The binder covered a largely helical surface of a DUF4240 domain-containing protein from Amycolatopsis. This surface combined an exposed tryptophan loop, a central stretch bearing tyrosine, valine and aspartate, and a helix rich in acidic residues and histidines. The binder was a 64-residue miniprotein with three helices.

Target sequence: MTTSLDHWRDHPERWPELAGTQVRQAVLRLLLRDRRDTDAVFLRYLLDQEIRYHEDGWGYDDSLGLAALLLNECGEAGDVWQLSEAKYTSVDTSSGLDAFLLFPAGVAATLEHVERSDHPDRDEVSADLREHLVHDPGLDRDRAARLAGLREYYSG

Starting binder sequence: NLLFKAFLRDVEEKQPNVEQLKSFLARVIDYLENGDFTAEDKEVLKIIIVILKELIKIKKKEES

Here is the predicted structure of the unmutated complex.
Amino acid sequence: MTTSLDHWRDHPERWPELAGTQVRQAVLRLLLRDRRDTDAVFLRYLLDQEIRYHEDGWGYDDSLGLAALLLNECGEAGDVWQLSEAKYTSVDTSSGLDAFLLFPAGVAATLEHVERSDHPDRDEVSADLREHLVHDPGLDRDRAARLAGLREYYSG
Amino acid sequence: NLLFKAFLRDVEEKQPNVEQLKSFLARVIDYLENGDFTAEDKEVLKIIIVILKELIKIKKKEES
Repeated sequence: MTTSLDHWRDHPERWPELAGTQVRQAVLRLLLRDRRDTDAVFLRYLLDQEIRYHEDGWGYDDSLGLAALLLNECGEAGDVWQLSEAKYTSVDTSSGLDAFLLFPAGVAATLEHVERSDHPDRDEVSADLREHLVHDPGLDRDRAARLAGLREYYSG
Repeated sequence: NLLFKAFLRDVEEKQPNVEQLKSFLARVIDYLENGDFTAEDKEVLKIIIVILKELIKIKKKEES
């Protein structure tokens, strides 16, 4: 029989608010183990919850990083805006969230999306992304290996 | 700068007390020394450290 996540995944009317970081991390770990191509909408919902909870507290919980990783793996350049918001929710999340995750479609496609956008944060996000690329010019060369490393970290 | 804006939101929205500010300062010092930040953001962290030290002094007077 299908797991409890199938009860939620494609049924937005059922999506709960998950107040505890341990419960959110548990749900995200289940998605990590049984990732599906259609999970992007649910992952955007979960990442938004992480942002809201990190706005009101201190520190950086693994649940934020895991949600960001899973959304980044969906490969859609348009998610750069939410991923940037996640990283810069606080000083603590700025330190905790790997800048690699800001490039959900890789460097070239993500930058092209940002620079062609009418998003109000376009110039500031573009400048930030380019500064990260100057800092780590090889950021995009090992994308598959970096994703695998992050998955291993969150699986442990 | 997005990092500095994040700092301003932390202070303004969370209204930290002295103990929270000291803990925050300790973490920011650790981030500067051990974190993987861009050159620009390292300079911002140095500014944040200076501001946090002053905020702690101000807040200590208010709490005494």

All structures and effects on binding described here were computed, not measured. In the starting model, binder helix 1 ran from target E124 past Y88 and V91 to W58. Helix 2 faced target V91 and D92, and the following loop and the start of helix 3 met the target between D128 and H135. Each design was made from the baseline, the best sequence up to that point, and changes were kept only if they improved on it.

Binding-wise, the L3R, A6K, Y31N design was predicted to be severely impaired. Its position on the target could not be modelled reliably. In the baseline, binder L3 and Y31 both lay against target V91, A6 lay against target S90, and Y31 also hydrogen-bonded to target D92. Long charged side chains and the loss of an aromatic ring may all have suited this patch poorly, but their effects were not separated.

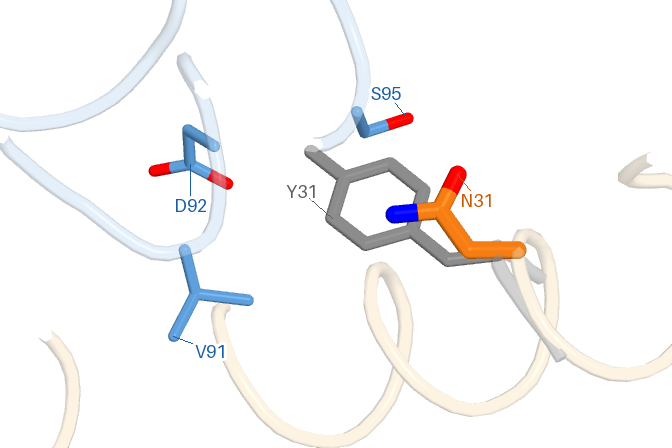
Y31N near target V91, D92 and S95, with the variant laid onto the baseline pose; in the close-ups, the old side chain is gray, the new one orange and target residues blue. These views use one predicted model apiece and draw its polar contacts as dashes; the text goes by what most predictions agree on, which may be fewer bonds.

According to the structural model, R9K left binding essentially unaffected. Lysine reproduced the hydrogen bond that arginine made to the backbone of target Y88, suggesting that either long, basic donor could serve here. The baseline kept R9.

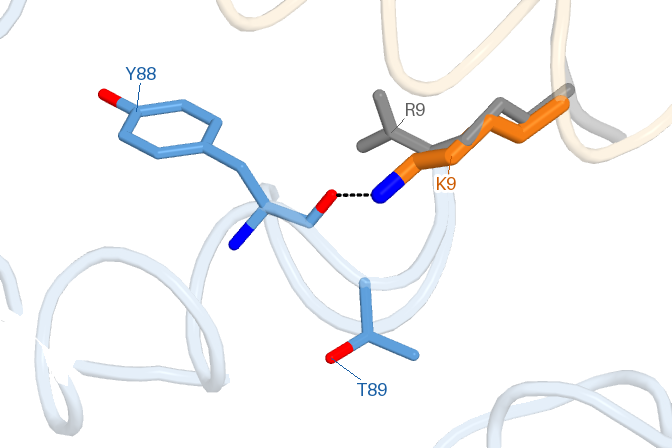
R9K beside target Y88 and T89.

Next to the baseline, the K5H, A6R, R27K design was predicted to bind far worse. No dependable arrangement of the complex emerged. Binder K5 and R27 had formed salt bridges with target E124 and D92, respectively. Histidine is shorter than lysine and mostly uncharged, lysine offers fewer hydrogen-bonding groups than arginine, and a bulky residue at position 6 could crowd target S90. Any of these might have contributed.

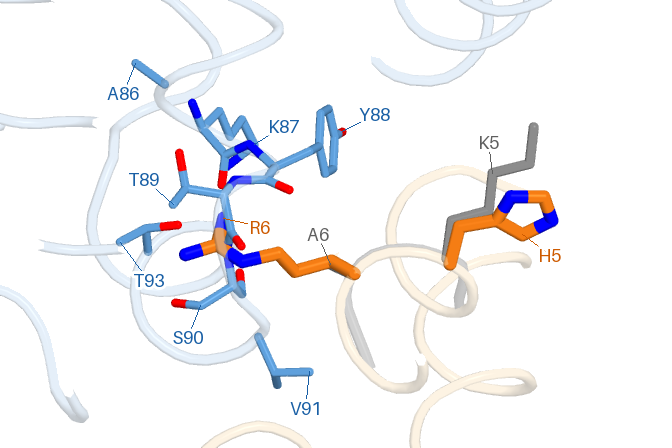
A6R and K5H, with the variant laid onto the baseline pose and target residues including Y88, S90 and V91 drawn.

With R9L and Y31W, predicted affinity was sharply lowered. Leucine could not make the hydrogen bond to the target Y88 backbone and had no persistent contact. Tryptophan still covered target V91, D92 and S95, but its hydrogen bond went to S95 instead of D92, and binder F7 lost contact with V91. Keeping an aromatic ring at position 31 was not sufficient in this pair.

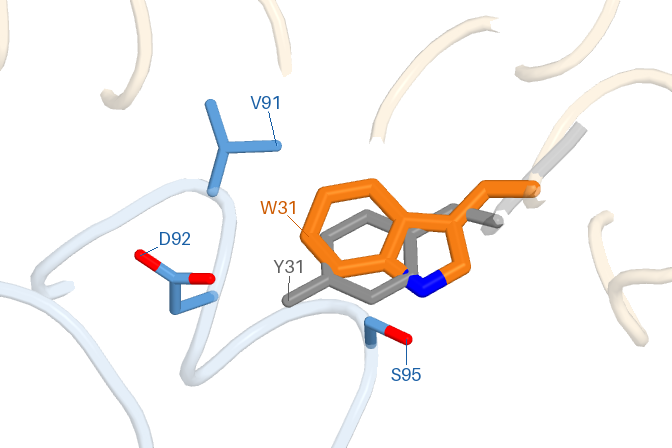
Y31W with target V91, D92 and S95.

The F24M design showed impaired binding in the model. Methionine touched target W58 and V91, as phenylalanine had, but binder L3 no longer reached V91. The flexible side chain may have supported the surrounding nonpolar cluster less well.

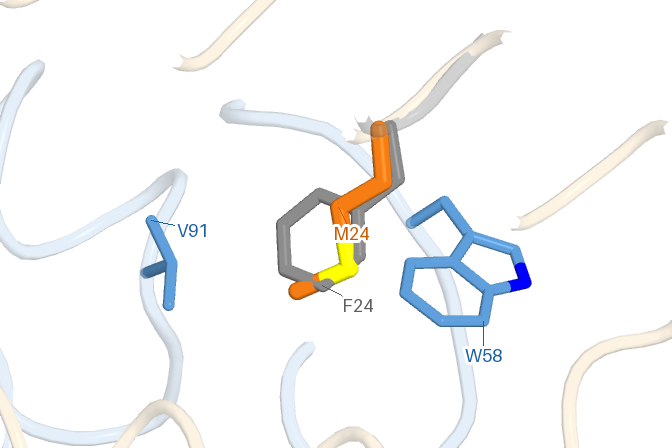
F24M with target W58 and V91.

According to the model, R27A greatly decreased binding. Alanine removed the salt bridge to target D92, and the binder could no longer be placed with any certainty. As the only change, it pointed to this charge pair as a likely anchor of the interface.

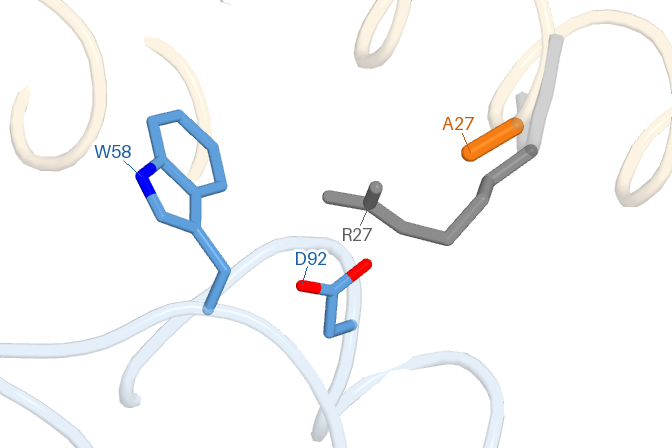
R27A near target W58 and D92.

Compared with the baseline, the L3V, K5Q design was expected to bind much more weakly. The shorter valine touched target Y88 in place of V91. Glutamine hydrogen-bonded to target E124 but lacked the charge for a salt bridge. Either alteration could have loosened the start of helix 1.

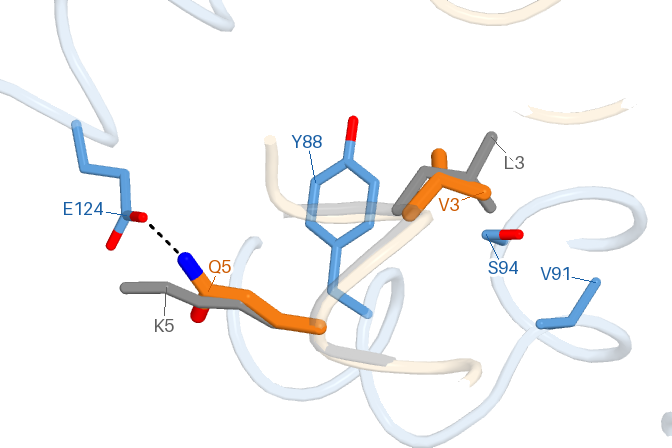
L3V and K5Q with target Y88, V91, S94 and E124.

For L3E, K5I and R9Q together, computed affinity was lowered. The binder adopted a different pose, in which E3 and Q9 had no lasting partners and I5 rested against P16 of the target. The original contacts of these positions with target V91, E124 and Y88 were all gone, which plausibly left helix 1 with too little to hold it at the original site.

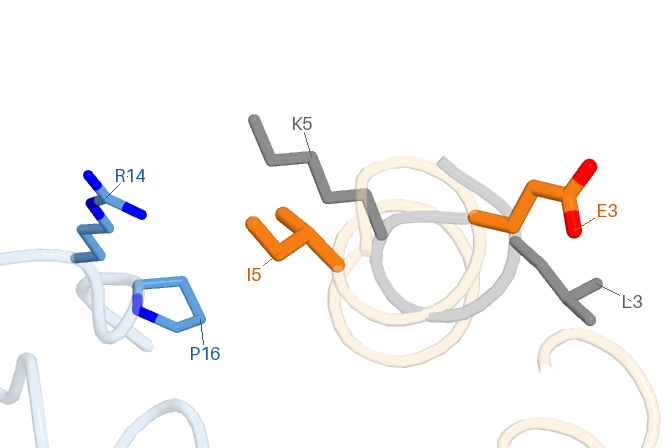
K5I and L3E near target R14 and P16, with the old binder laid onto the new pose.

Predicted binding of the R9A, Y31L design was heavily impaired. The model did not settle on a credible complex. Neither new side chain could form a hydrogen bond, whereas the old ones had bonded to the target Y88 backbone and to target D92. Leucine also lacked the flat ring that had spanned target V91, D92 and S95.

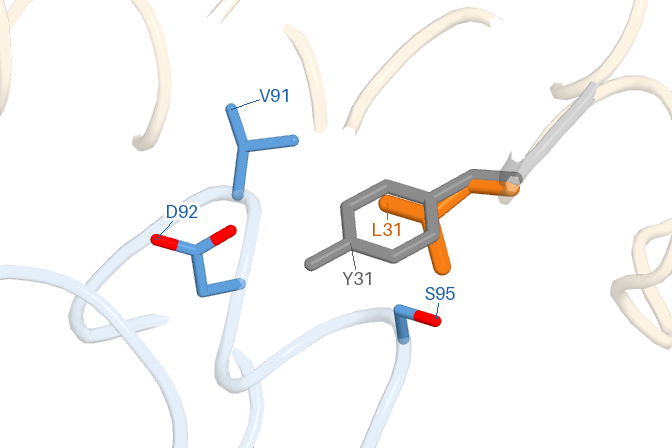
Y31L near target V91, D92 and S95, with the variant laid onto the baseline pose.

In the structural model, F7W, K14Q and T38K together decreased binding by a wide margin. The resulting pose was too uncertain to interpret. Previously, binder F7 had touched target V91, K14 had lain along target G57 and W58 while bonding to the G57 backbone, and T38 had sat against target E131, H132 and H135. With three separate regions altered, the loss could not be assigned to one.

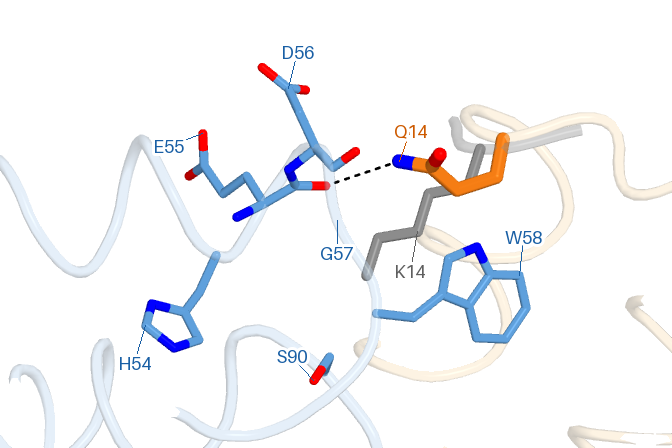
K14Q near target H54, E55, D56, G57, W58 and S90.

Next to the baseline, the V18A, K61A design was predicted to bind better. Neither position, in helices 2 and 3 respectively, made a consistent target contact before or after, so the contacts did not explain the gain. Alanine favors helices, and an effect on the binder's own fold was possible. Both changes entered the baseline.

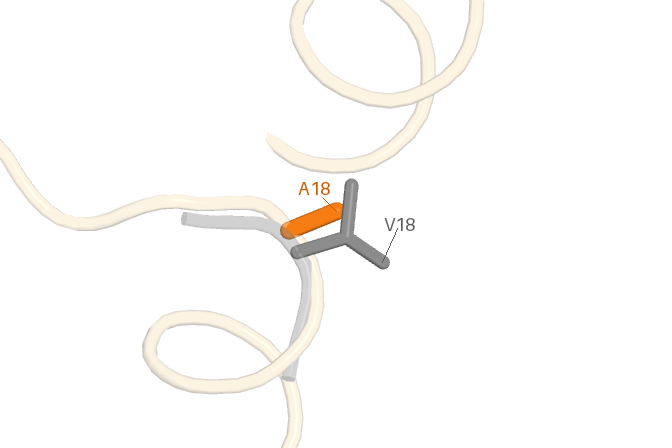
V18A, with no target residue close enough to be drawn.

With L3V and T38V, modelled affinity was lowered. Valine at position 38 kept threonine's contacts with target E131, H132 and H135, while V3 again touched target Y88 instead of V91. Binder K14 gained contact with target E55, but F7 lost V91. The recurrence of L3V in a weaker design cast suspicion on it, although it was never tested alone.

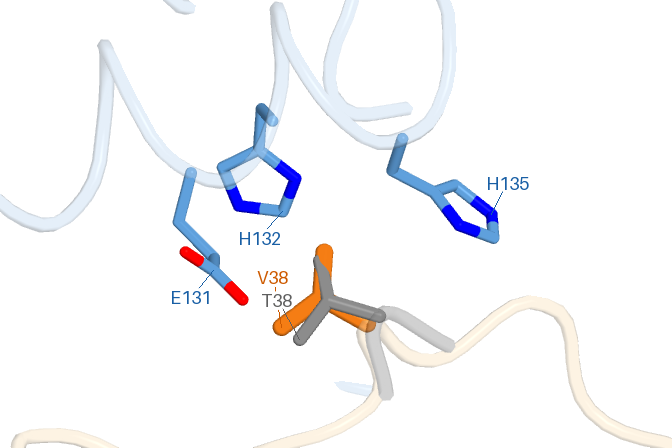
T38V with target E131, H132 and H135.

Binding of the D41N design was predicted to be improved. Aspartate had placed a negative charge close to target D128, whereas the similarly sized, neutral asparagine only grazed D128 and Y88. Binder L2 also gained contact with target V125, and L3 with target Y88. Relief of charge repulsion probably let the start of helix 1 settle closer. D41N was carried forward.

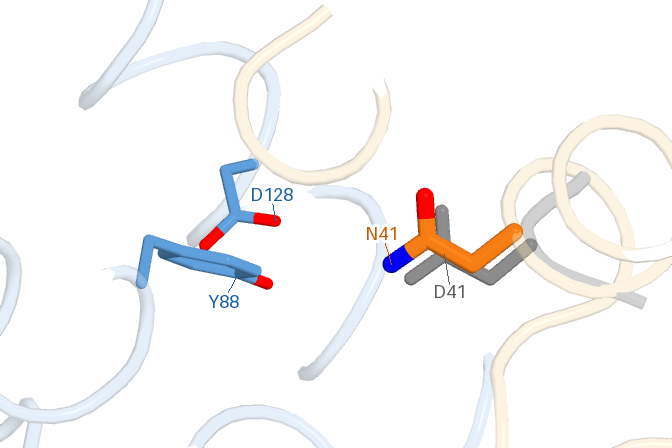
D41N with target Y88 and D128.

According to the model, L2V strongly decreased binding. Valine still met target Y88, E124 and D128 but fell short of V125. The reach of leucine appeared to matter here, and the lower helix propensity of valine may have added to the cost.

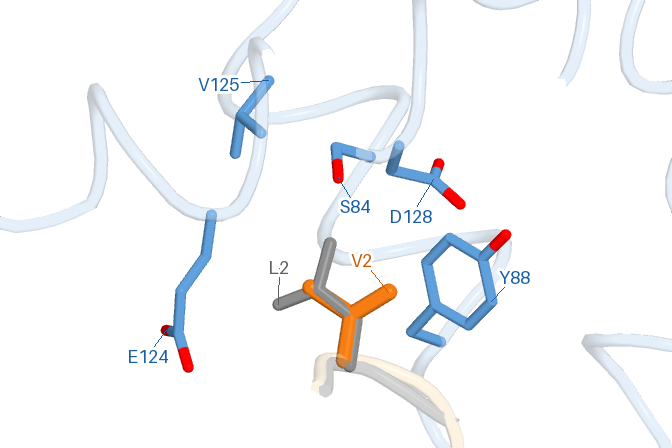
L2V among target S84, Y88, E124, V125 and D128.

Relative to the baseline, the L3S design was expected to bind far worse. Leucine had bridged target Y88 and V91, and with a small polar serine in its place no trustworthy binding mode was found. This single change suggested that the position needed substantial nonpolar bulk.

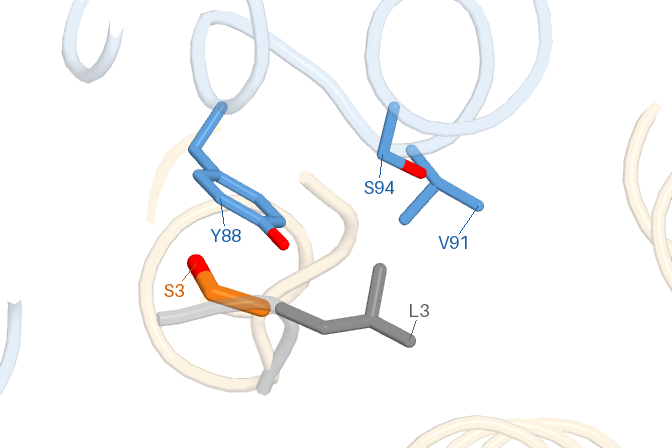
L3S near target Y88, V91 and S94, with the variant laid onto the baseline pose.

For D10A with K14R, computed affinity dropped steeply. Aspartate had contacted target W58 and S90 and hydrogen-bonded to the V91 backbone, whereas alanine merely brushed W58. Binder F7 also lost contact with V91. Arginine bonded to the backbone of target H54 and E55 as well as G57, and binder N41 gained a hydrogen bond to target Y88. The loss of the central D10 bond may have outweighed these additions, though the two changes were not isolated.

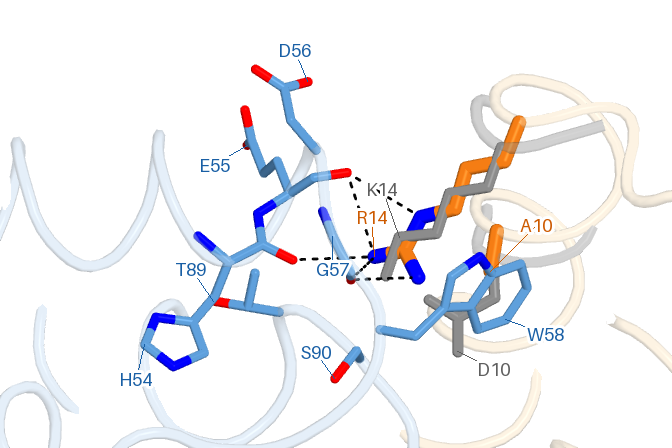
K14R and D10A with target residues including H54, E55, G57, W58 and S90.

The R9K, F24L, I51E design had improved predicted binding. Lysine again preserved the hydrogen bond to the target Y88 backbone. Leucine kept contact with target W58 but not V91, position 51 stayed clear of the target, and binder K14 gained contact with target E55. These small shifts did not clearly account for the gain. R9K had been neutral on an earlier baseline, hinting at F24L or I51E, but neither was tested alone. All three changes were kept.

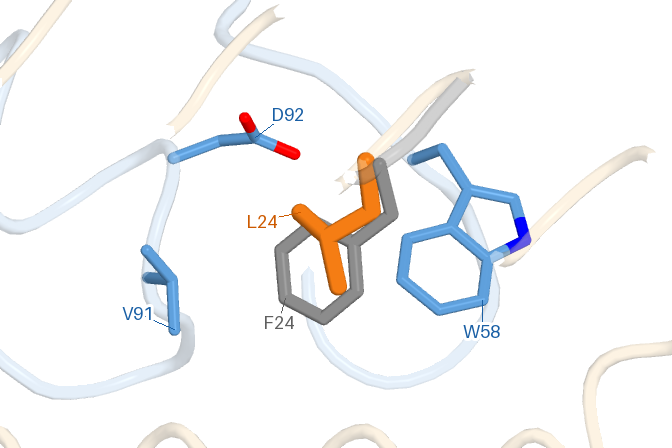
F24L with target W58, V91 and D92.

The best design overall thus carried R9K, V18A, F24L, D41N, I51E and K61A. It was predicted to bind far better than the starting sequence, and its interface was modelled with confidence.

Final binder sequence: NLLFKAFLKDVEEKQPNAEQLKSLLARVIDYLENGDFTAENKEVLKIIIVELKELIKIKKAEES

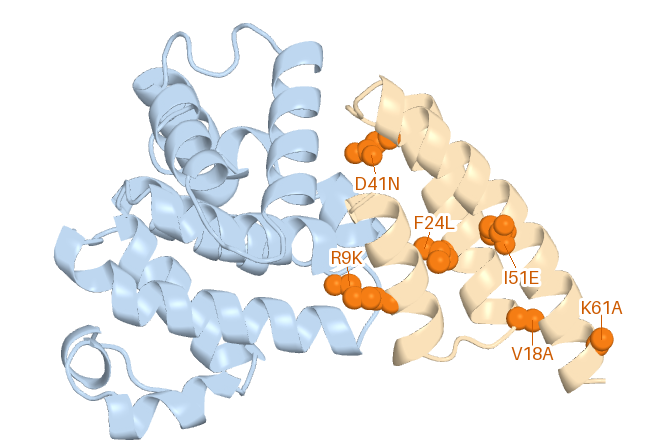
The final complex, with the target in pale blue, the binder in pale orange and the side chains that differ from the start as orange spheres.

Taken together, the predictions favored a binder with nonpolar cover over target Y88, V91 and W58 and positive charge facing target D92. The clearest evidence, from single changes, supported leucine at binder positions 2 and 3, arginine at 27 and neutral asparagine at 41 beside target D128. Position 9 accepted arginine or lysine as a donor to the target Y88 backbone. At position 24, against target W58, methionine fared worse than phenylalanine, while leucine was compatible with the best design.

Combined changes gave weaker support for keeping binder K5 opposite target E124, a small residue at position 6 beside target S90, D10 at the target V91 backbone and Y31 across target V91 and D92. Binder F7, K14 and T38 were likewise replaced only in designs that scored worse. The predictions argued against shortening the leucines of helix 1, removing the salt bridge to target D92, placing an acidic side chain at position 41, or trading central contacts for extra hydrogen bonds at the rim.